The target is human abasic site processing protein HMCES.

Target sequence: CGRTSCHLPRDVLTRACAYQDRRGQQRLPEWRDPDKYCPSYNKSPQSNSPVLLSRLHFEKDADSSERIIAPMRWGLVPSWFKESDPSKLQFNTTNCRSDTVMEKRSFKVPLGKGRRCVVLADGFYEWQRCQGTNQRQPYFIYFPQIKTEKSGSIGAADSPENWEKVWDNWRLLTMAGIFDCWEPPEGGDVLYSYTIITVDSCKGLSDIHHRMPAILDGEEAVSKWLDFGEVSTQEALKLIHPTENITFHAVSSVVNNSRNNTPECLAPV

Starting nanobody, numbered sequentially along its chain: EVQLVESGGRLVRTGGSLRLSCAASGLTFSSYAMGWFRQAPGKEREVVAAISRSGGSTWHADFVKGRFTISRDNAKNTVYLQMNSLKPEDTAVYYCAATFGYHLTEDAYDYWGQGTQVTVSS

Backbone model:
Amino acid sequence: CGRTSCHLPRDVLTRACAYQDRRGQQRLPEWRDPDKYCPSYNKSPQSNSPVLLSRLHFEKDADSSERIIAPMRWGLVPSWFKESDPSKLQFNTTNCRSDTVMEKRSFKVPLGKGRRCVVLADGFYEWQRCQGTNQRQPYFIYFPQIKTEKSGSIGAADSPENWEKVWDNWRLLTMAGIFDCWEPPEGGDVLYSYTIITVDSCKGLSDIHHRMPAILDGEEAVSKWLDFGEVSTQEALKLIHPTENITFHAVSSVVNNSRNNTPECLAPV
Amino acid sequence: EVQLVESGGRLVRTGGSLRLSCAASGLTFSSYAMGWFRQAPGKEREVVAAISRSGGSTWHADFVKGRFTISRDNAKNTVYLQMNSLKPEDTAVYYCAATFGYHLTEDAYDYWGQGTQVTVSS
């Protein structure tokens, strides 16, 4: 998983993240660093994307079921990293395999500190390798969406009215992530960065790609993954498995160039 | 200075019961998850039980399940381990430990007590 779409305006995104705390009260997540949110149909590693995390990470007396939303850098930079430039990290931290997460220091250490997050996206892209050619077919992969008479079709986002019909009620993809906090050695702001946990693909996606992000399907899974105050690391890891509750459609090669940021990136072909 | 002080360890007969206590000072106790660990002679230290900061979640190792119960009293800054149906295999030094998150592995724990000896006679 190395490409996502997360294009909703901040207010629409925030409303899509409405949740209930442990006492049953309806809440919206509180933003940190909202000025760093950069919506795009075509997000790649090293870009910022919004994640959910427990308020307990910021306030020692907080209810650990309360959520913060914050943009973080895709590509985890370990807290122990000694160079001044994160691009000098000698190993890829865009993803973290679930089967080795407790063996890799870069992921085991922050996970042991309860640094679990939920990575938000409209959906993600994967490229299917075609036999006998170097051509790859991109697909946009996302949660099944509820269809109503008010619903619009993806791909016809050529007017404000159609965009709202598709996206105002979009169910955001919720992926399990791990984050860390790195203090640059020369000073400056703490860098928050994340990795997406991956698993073997479900049968429905196996013809497209052999790996998929670990998807947290439903509020119970999201709440347990986030609540490091009440859900142990070991219990949280039981939430990490493939899901069949996913859908997809083919998209054009416009998405191949990560600088293309248009609705065509995720439009069905 | 953070201090965790275990008490209540002693010699008991097989089948007996014992309650261990761990008093905490120098930290905001209600912000920390607590664990009990044990180390028998010649063996690695192992987690026995853990409890979340609120006490709302507990975990017990399979080898003590149904016999040991972890609990905490945040008003008294104390975590307990009730040990019932004791076996000679439970003979060990028992340690209390604290961590900010909620973890079941020794390396995630920041603060440790000095330990209390539990000996279970045949």
């Amino acid at each position: 998983c190395g490409r996502t779409s997360c294009h909703l305006p901040r207010d629409v995104l925030t409303r899509a993240c409405a949740y209930q705390d442990r006492r049953g009260q309806q809440r919206l997540p509180e933003w940190r660093d909202p000025d760093k949110y950069c919506p795009s149909y075509n997000k790649s590693p090293q870009s910022n994307s919004p994640v959910l995390l427990s308020r307990l990470h910021f306030e020692k007396d907080a209810d650990s079921s309360e959520r913060i939303i914050a943009p973080m850098r895709w590509g985890l930079v370990p807290s122990w990293f000694k160079e001044s430039d994160p691009s000098k990290l000698q190993f890829n931290t865009t993803n973290c395999r679930s089967d080795t997460v407790m063996e890799k220091r870069s992921f085991k250490v922050p996970l042991g500190k309860g640094r679990r997050c939920v990575v938000l996206a409209d959906g993600f892209y994967e490229w299917q390798r075609c036999q006998g050619t170097n051509q790859r077919q991109p697909y946009f992969i996302y949660f099944p969406q509820i269809k109503t008479e008010k619903s619009g079709s993806i791909g016809a986002a050529d007017s404000p009215e159609n965009w709202e019909k598709v996206w105002d009620n979009w169910r955001l993809l919720t992926m399990a992530g791990i984050f860390d906090c790195w203090e640059p050695p020369e000073g400056g702001d703490v860098l928050y960065s994340y990795t997406i946990i991956t698993v073997d693909s479900c049968k429905g996606l196996s013809d497209i790609h052999h790996r998929m992000p670990a998807i947290l399907d439903g509020e119970e899974a999201v709440s347990k993954w986030l609540d490091f105050g009440e859900v142990s690391t070991q219990e949280a890891l039981k939430l990490i498995h493939p899901t069949e509750n996913i859908t997809f459609h083919a998209v054009s090669s416009v998405v191949n160039n990560s600088r293309n940021n248009t609705p065509e990136c995720l439009a069905p072909v | 200075e953070v201090q965790l002080v275990e008490s209540g360890g002693r010699l008991v007969r097989t089948g007996g019961s014992l309650r261990l206590s761990c008093a905490a000072s120098g930290l905001t106790f209600s912000s920390y998850a607590m664990g009990w660990f044990r180390q028998a002679p010649g063996k690695e230290r192992e987690v026995v039980a853990a409890i979340s900061r609120s006490g709302g979640s507990t975990w017990h190792a399979d080898f003590v399940k149904g016999r040991f119960t972890i609990s905490r009293d945040n008003a008294k800054n104390t975590v307990y381990l009730q040990m019932n149906s004791l076996k000679p295999e439970d003979t060990a030094v028992y340690y209390c430990a604290a961590t900010f998150g909620y973890h079941l592995t020794e390396d995630a724990y920041d603060y440790w007590g000095q330990g209390t000896q539990v000996t279970v006679s045949s």

Every structure and every verdict on binding here comes from computation rather than experiment.

Problem: Is a binder with Thr99 to Ser and Glu106 to Pro, both in CDR3, poorer than the starting design, our first template?

Solution: Yes, it is predicted to be poorer. Neither original residue steadily touches the target, yet the candidate cannot be placed reliably. The substitutions may disturb the loop's shape.

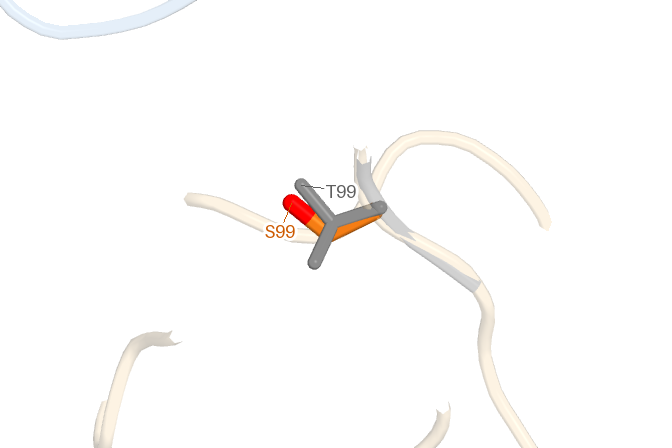
Thr99 to Ser, with the old binder overlaid on the new pose, the old side chain gray and the new orange; target residues, blue in close-ups, are too distant to appear. The close-ups each come from a single predicted structure, whose polar contacts are dashed; the description keeps to bonds found in a majority of the models.

Problem: In the model, do Ser57 to Thr in CDR2 and Thr99 to Ser tighten or loosen the complex?

Solution: They loosen the modelled complex. Binder Ser57 hydrogen bonds to the backbone of target Glu230, but the candidate's position is too uncertain to tell whether threonine does too, or which substitution is responsible.

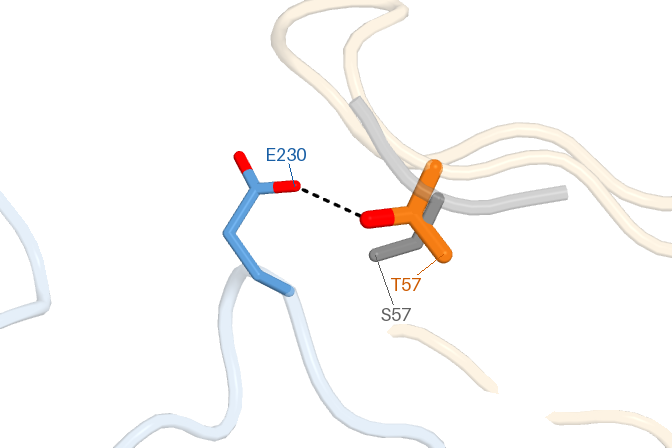
Ser57 to Thr beside target Glu230.

Problem: Would Ala108 to Glu in CDR3 make the binder better?

Solution: Probably, yes, and this candidate becomes the template. Alanine only grazes target Gly112, whereas the longer glutamate packs against it, which may explain the gain. Elsewhere, binder Ser31 gains a hydrogen bond to target Asp61, while binder Tyr102 and Leu104 lose backbone bonds to target Thr233 and Gln234.

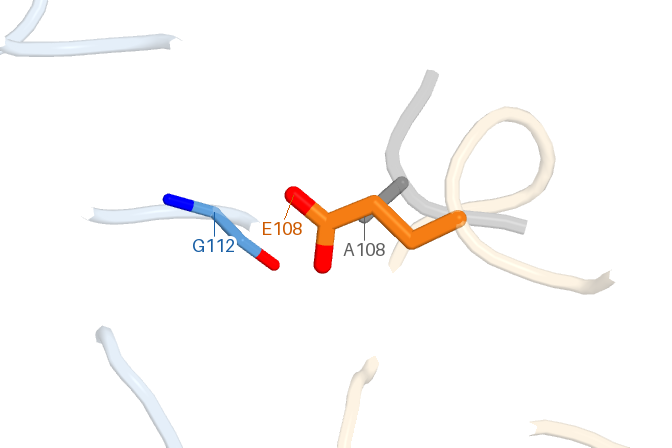
Ala108 to Glu beside target Gly112.

Problem: Does Thr99 to Ser alone compromise recognition of the target?

Solution: Yes, predicted recognition suffers. Neither side chain has a lasting target contact, and binder Ser54 even gains a backbone hydrogen bond to target Glu230, so the contacts do not explain the loss. Serine may be too small to support CDR3 here.

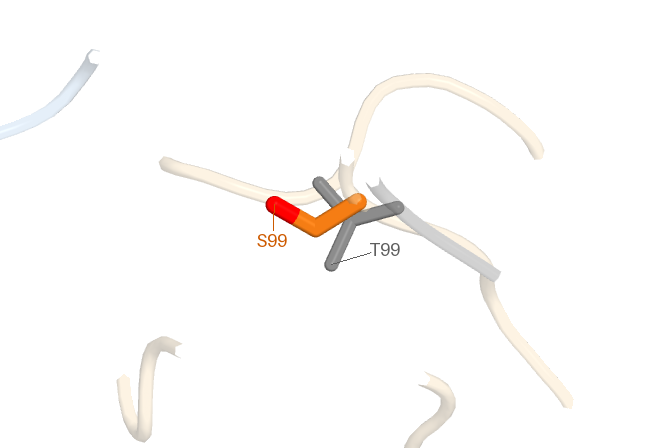
Thr99 to Ser, with no target residue near enough to draw.

Problem: Is a candidate with Ser54 to Asn in CDR2, plus Phe100 to Tyr and Glu108 to Thr in CDR3, a poorer binder than the template?

Solution: Yes, it is predicted to be far poorer. In the template, binder Ser54 hydrogen bonds to target Glu230, Phe100 rests against target Leu56, Lys60 and Phe228, and Glu108 meets target Gly112. With all these sites altered, no dependable arrangement emerges, and no single substitution can be blamed.

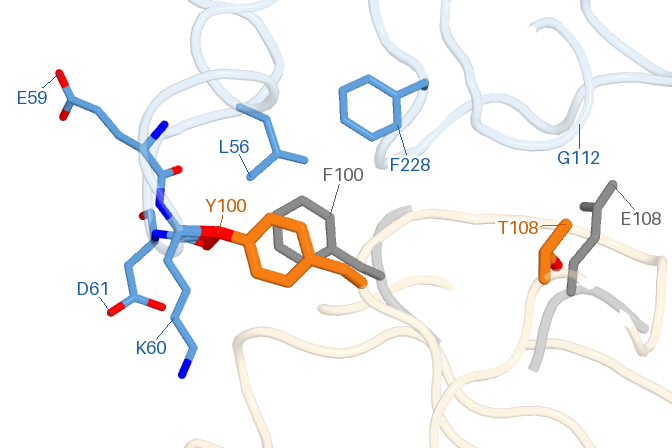
Phe100 to Tyr and Glu108 to Thr, with target Leu56, Lys60, Gly112 and Phe228 among their neighbours.

Problem: Do Ser52 to Arg and Arg53 to Tyr in CDR2 tighten or loosen the modelled complex?

Solution: They loosen it greatly in the model, leaving the binder's placement unresolved. Binder Ser52 had nestled against target Glu230 with a hydrogen bond, while Arg53 lay on target Leu56 and bonded to the backbones of target Lys60 and Ala62. Arginine may be too bulky at 52 despite its complementary charge, and tyrosine probably cannot reproduce the bonds at 53.

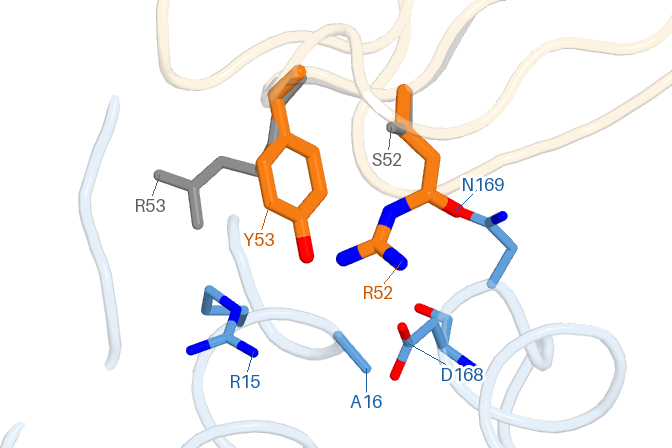
Ser52 to Arg and Arg53 to Tyr, with the old binder overlaid on the new pose, near target Arg15, Ala16, Asp168 and Asn169.

Problem: Would Thr99 to Ser together with Glu108 to Ser improve the binder?

Solution: Probably not; it looks slightly worse. Binder position 99 still has no stable contact, and Ser108 only brushes target Gly112. New packing of binder Arg53 on target Gly229 and binder His103 on target Gly112 may cushion the loss.

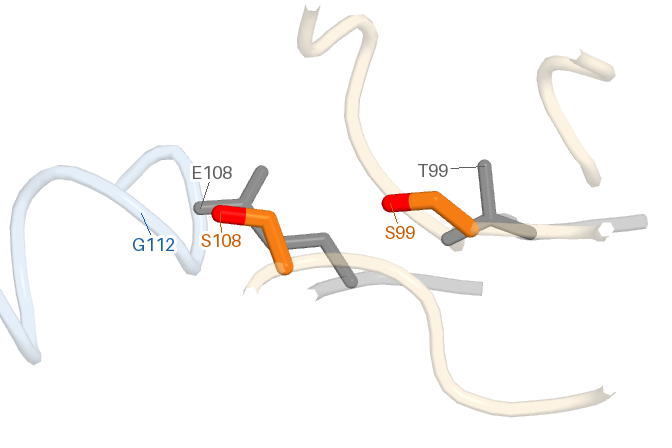
Glu108 to Ser and Thr99 to Ser, with target Gly112.

Problem: Do Thr99 to Asn, Phe100 to Trp and Glu108 to Ala compromise recognition?

Solution: No, predicted recognition improves slightly, and all three enter the template. Binder Asn99 hydrogen bonds to the backbone of target Gly112, its amide apparently reaching where threonine and serine do not. Trp100 keeps phenylalanine's packing partners, and Ala108 now packs against target Gly112 as glutamate did. Binder Arg53 gains a backbone bond to target Gly229 but loses its bond to target Lys60. The credit belongs to the combination.

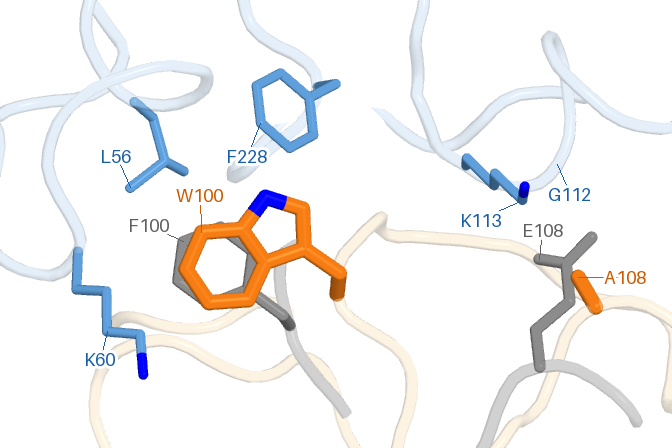
Phe100 to Trp and Glu108 to Ala among target Leu56, Lys60, Gly112, Lys113 and Phe228.

Problem: Is the binder poorer with Phe63 to Ser in the framework, plus Trp100 to Tyr and Gly101 to Ala in CDR3?

Solution: No, it is predicted to be far better, and it becomes the template. Binder Tyr100 retains the packing against target Leu56, Lys60 and Phe228 and adds a hydrogen bond to the Leu56 backbone. Where glycine hardly reached target Phe228, the methyl of Ala101 packs against both it and target Lys113. Binder position 63 makes no steady contact either way, so the CDR3 pair is the likelier cause, though nothing is isolated. Tyr100 also appeared in a far poorer candidate, so its context seems to matter.

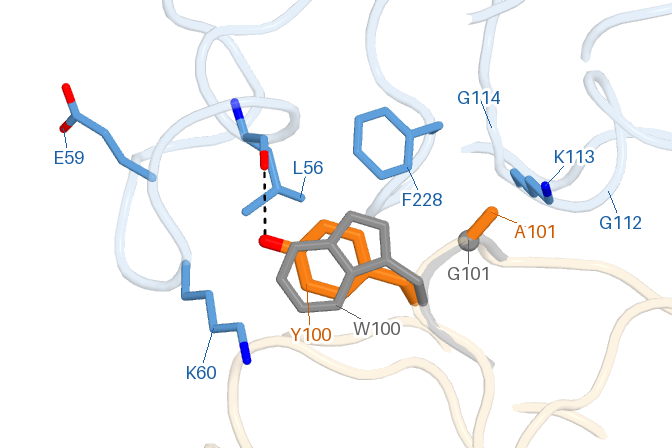
Trp100 to Tyr and Gly101 to Ala, with target residues including Leu56, Lys60, Lys113 and Phe228.

Problem: In the model, do Thr105 to Glu and Glu106 to Ala in CDR3 tighten or loosen the complex?

Solution: Neither; the modelled complex is about as tight, and the template stays. Binder Thr105 skims target Gln234, whereas Glu105 forms a salt bridge with target Lys108; position 106 remains unengaged. The bridge may add little because binder Asp107 already pairs with that lysine.

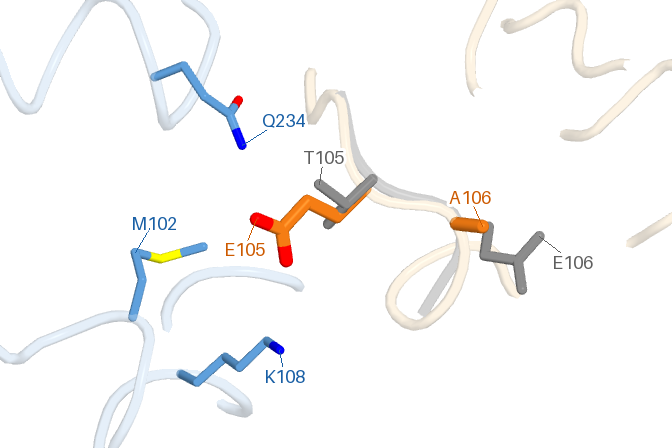
Thr105 to Glu and Glu106 to Ala near target Met102, Lys108 and Gln234.

Problem: Would Thr105 to Asp make the binder better?

Solution: Probably not; it looks unchanged and is not kept. The short aspartate makes only glancing contact with target Met102 and Gln234, without a salt bridge, and binder His103 loses its hydrogen bond to target Thr233.

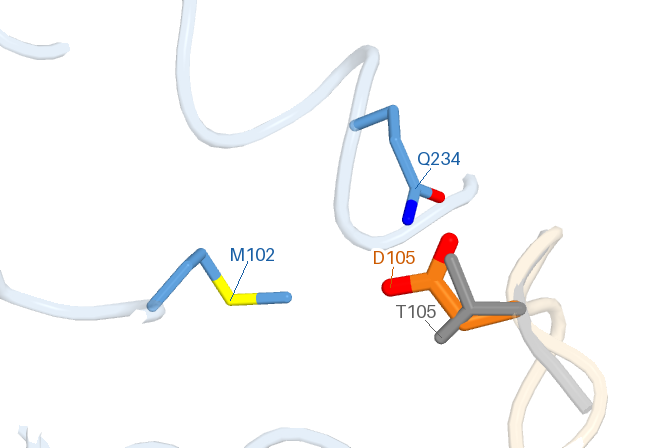
Thr105 to Asp near target Met102 and Gln234.

Problem: Does Thr105 to Asp compromise recognition when joined by Asp110 to Glu, also in CDR3?

Solution: No, computed recognition improves slightly, and both join the template. Binder Asp105 again just grazes target Met102 and Gln234, and neither acid at 110 holds a target contact. The bond from binder His103 to target Thr233 survives this time, but no new interaction clearly explains the gain.

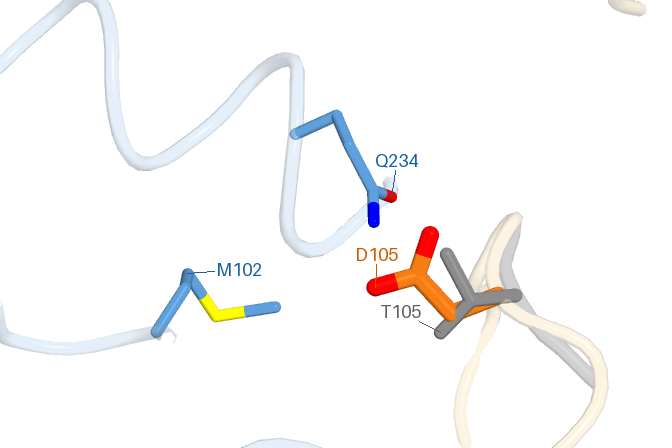
Thr105 to Asp alongside target Met102 and Gln234.

Problem: Is a candidate with Leu27 to Phe in CDR1, Ser63 to Phe and Glu106 to Ala a poorer binder than the template?

Solution: No, it is predicted to be equivalent, and the template stands. None of these binder positions engages the target before or after. Binder His103 loses its bond to target Thr233 at no evident cost.

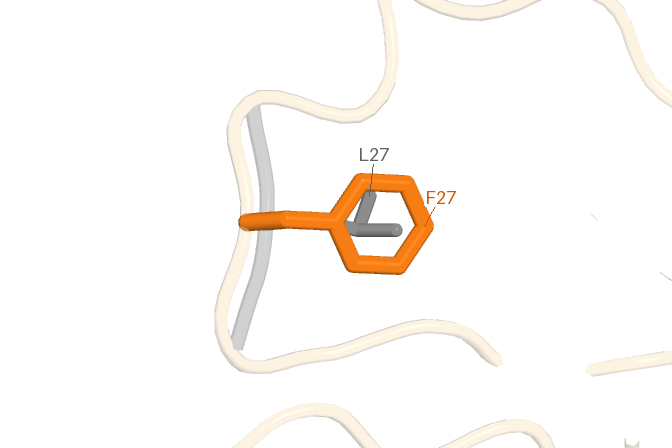
Leu27 to Phe, with no target residue close enough to show.

Problem: Do Ser30 to Gly in CDR1, Ser63 to Phe and Glu110 to Asp tighten or loosen the modelled complex?

Solution: Neither; predicted binding is about the same, so none is kept. Old and new residues alike lack steady target contacts, and binder His103 again loses its bond to target Thr233. That Glu110 can be reverted here suggests it contributes little.

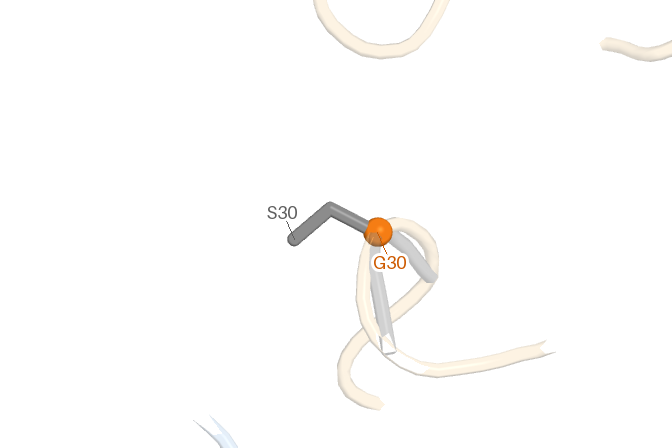
Ser30 to Gly, with no target residue within drawing range.

Problem: Would Leu27 to Phe, Glu106 to Ala and Ala108 to Ser make a better binder?

Solution: Probably not; it looks level with the template, which is retained. Binder positions 27 and 106 remain without firm contacts, and Ser108 lies against target Gly112 as alanine does, so either small side chain seems to serve.

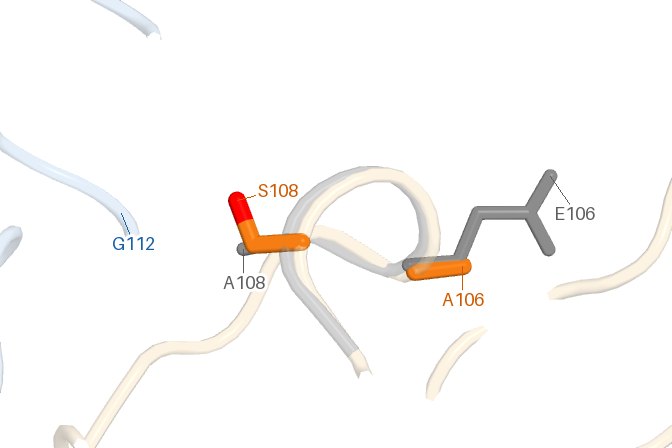
Ala108 to Ser and Glu106 to Ala, with target Gly112.

Problem: Do Arg53 to Gln in CDR2 and Tyr102 to Asp in CDR3 compromise recognition?

Solution: Yes, predicted recognition is severely compromised, and the candidate has no trustworthy placement. In the template, binder Arg53 packs against target Leu56 and Gly229 and bonds to the backbones of target Ala62 and Gly229. Binder Tyr102 covers target Glu230, Val231 and Ser232 while its backbone pairs with target Phe228 and Thr233. Glutamine shortens the reach, and aspartate replaces a broad ring with a charge that target Glu230 may repel. Either or both could be responsible.

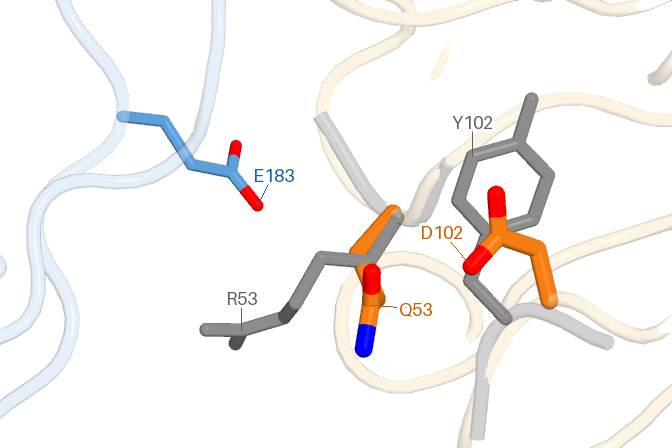
Arg53 to Gln and Tyr102 to Asp, with the old binder overlaid on the new pose, near target Glu183.

Problem: Is the binder poorer with Ser31 to Tyr in CDR1 and Asp105 to Tyr?

Solution: Yes, it is predicted to be poorer. Binder Tyr31 trades serine's hydrogen bond to the backbone of target Lys60 for packing against target Lys60 and Asp61, and Tyr105 settles on target Met102 and Gln234, which aspartate only brushed. However, binder Arg53 loses its bonds to target Ala62 and Gly229. The added bulk may shift the binder enough to outweigh the extra packing.

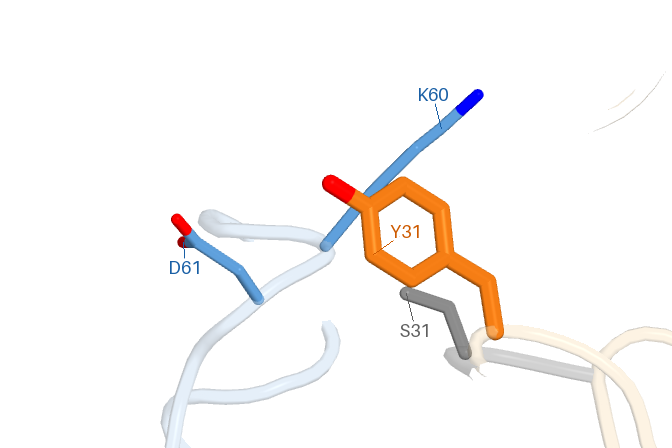
Ser31 to Tyr beside target Lys60 and Asp61.

The best design is the template established by Thr105 to Asp with Asp110 to Glu. It also carries Phe63 to Ser, Thr99 to Asn, Phe100 to Tyr and Gly101 to Ala, with position 108 back at alanine. Its interface is modelled with confidence, and it is predicted to bind far better than the starting nanobody.

Final sequence: EVQLVESGGRLVRTGGSLRLSCAASGLTFSSYAMGWFRQAPGKEREVVAAISRSGGSTWHADSVKGRFTISRDNAKNTVYLQMNSLKPEDTAVYYCAANYAYHLDEDAYEYWGQGTQVTVSS

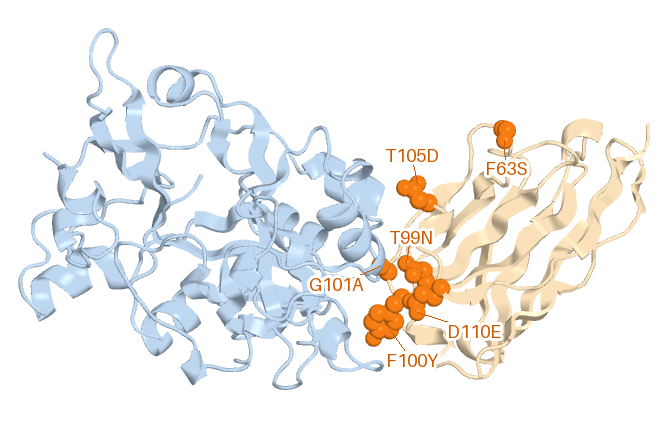
The whole final complex, with the target pale blue, the binder pale orange and side chains that differ from the start as orange spheres.

Against HMCES, the predictions favor a CDR3 that combines close packing with hydrogen bonds to the target's backbone. Binder Asn99 offers an amide to target Gly112, Tyr100 sets a hydroxyl-bearing ring among target Leu56, Lys60 and Phe228, and Ala101 fits a methyl against target Lys113 and Phe228. Binder Tyr102, His103 and Leu104 run along the target stretch from Phe228 to Gln234, and acidic binder Asp107 meets target Lys108. In CDR2, the models favor small hydroxyl side chains at 52 and 54 around target Glu230, with a long arginine between them.

The predictions argue against serine at binder position 99, paired tyrosines at 31 and 105, and combinations that replace Arg53 along with Ser52 or Tyr102. Binder positions 27, 30, 63 and 110 appear tolerant of the substitutions tried, as 106 is of alanine, but offer little predicted gain.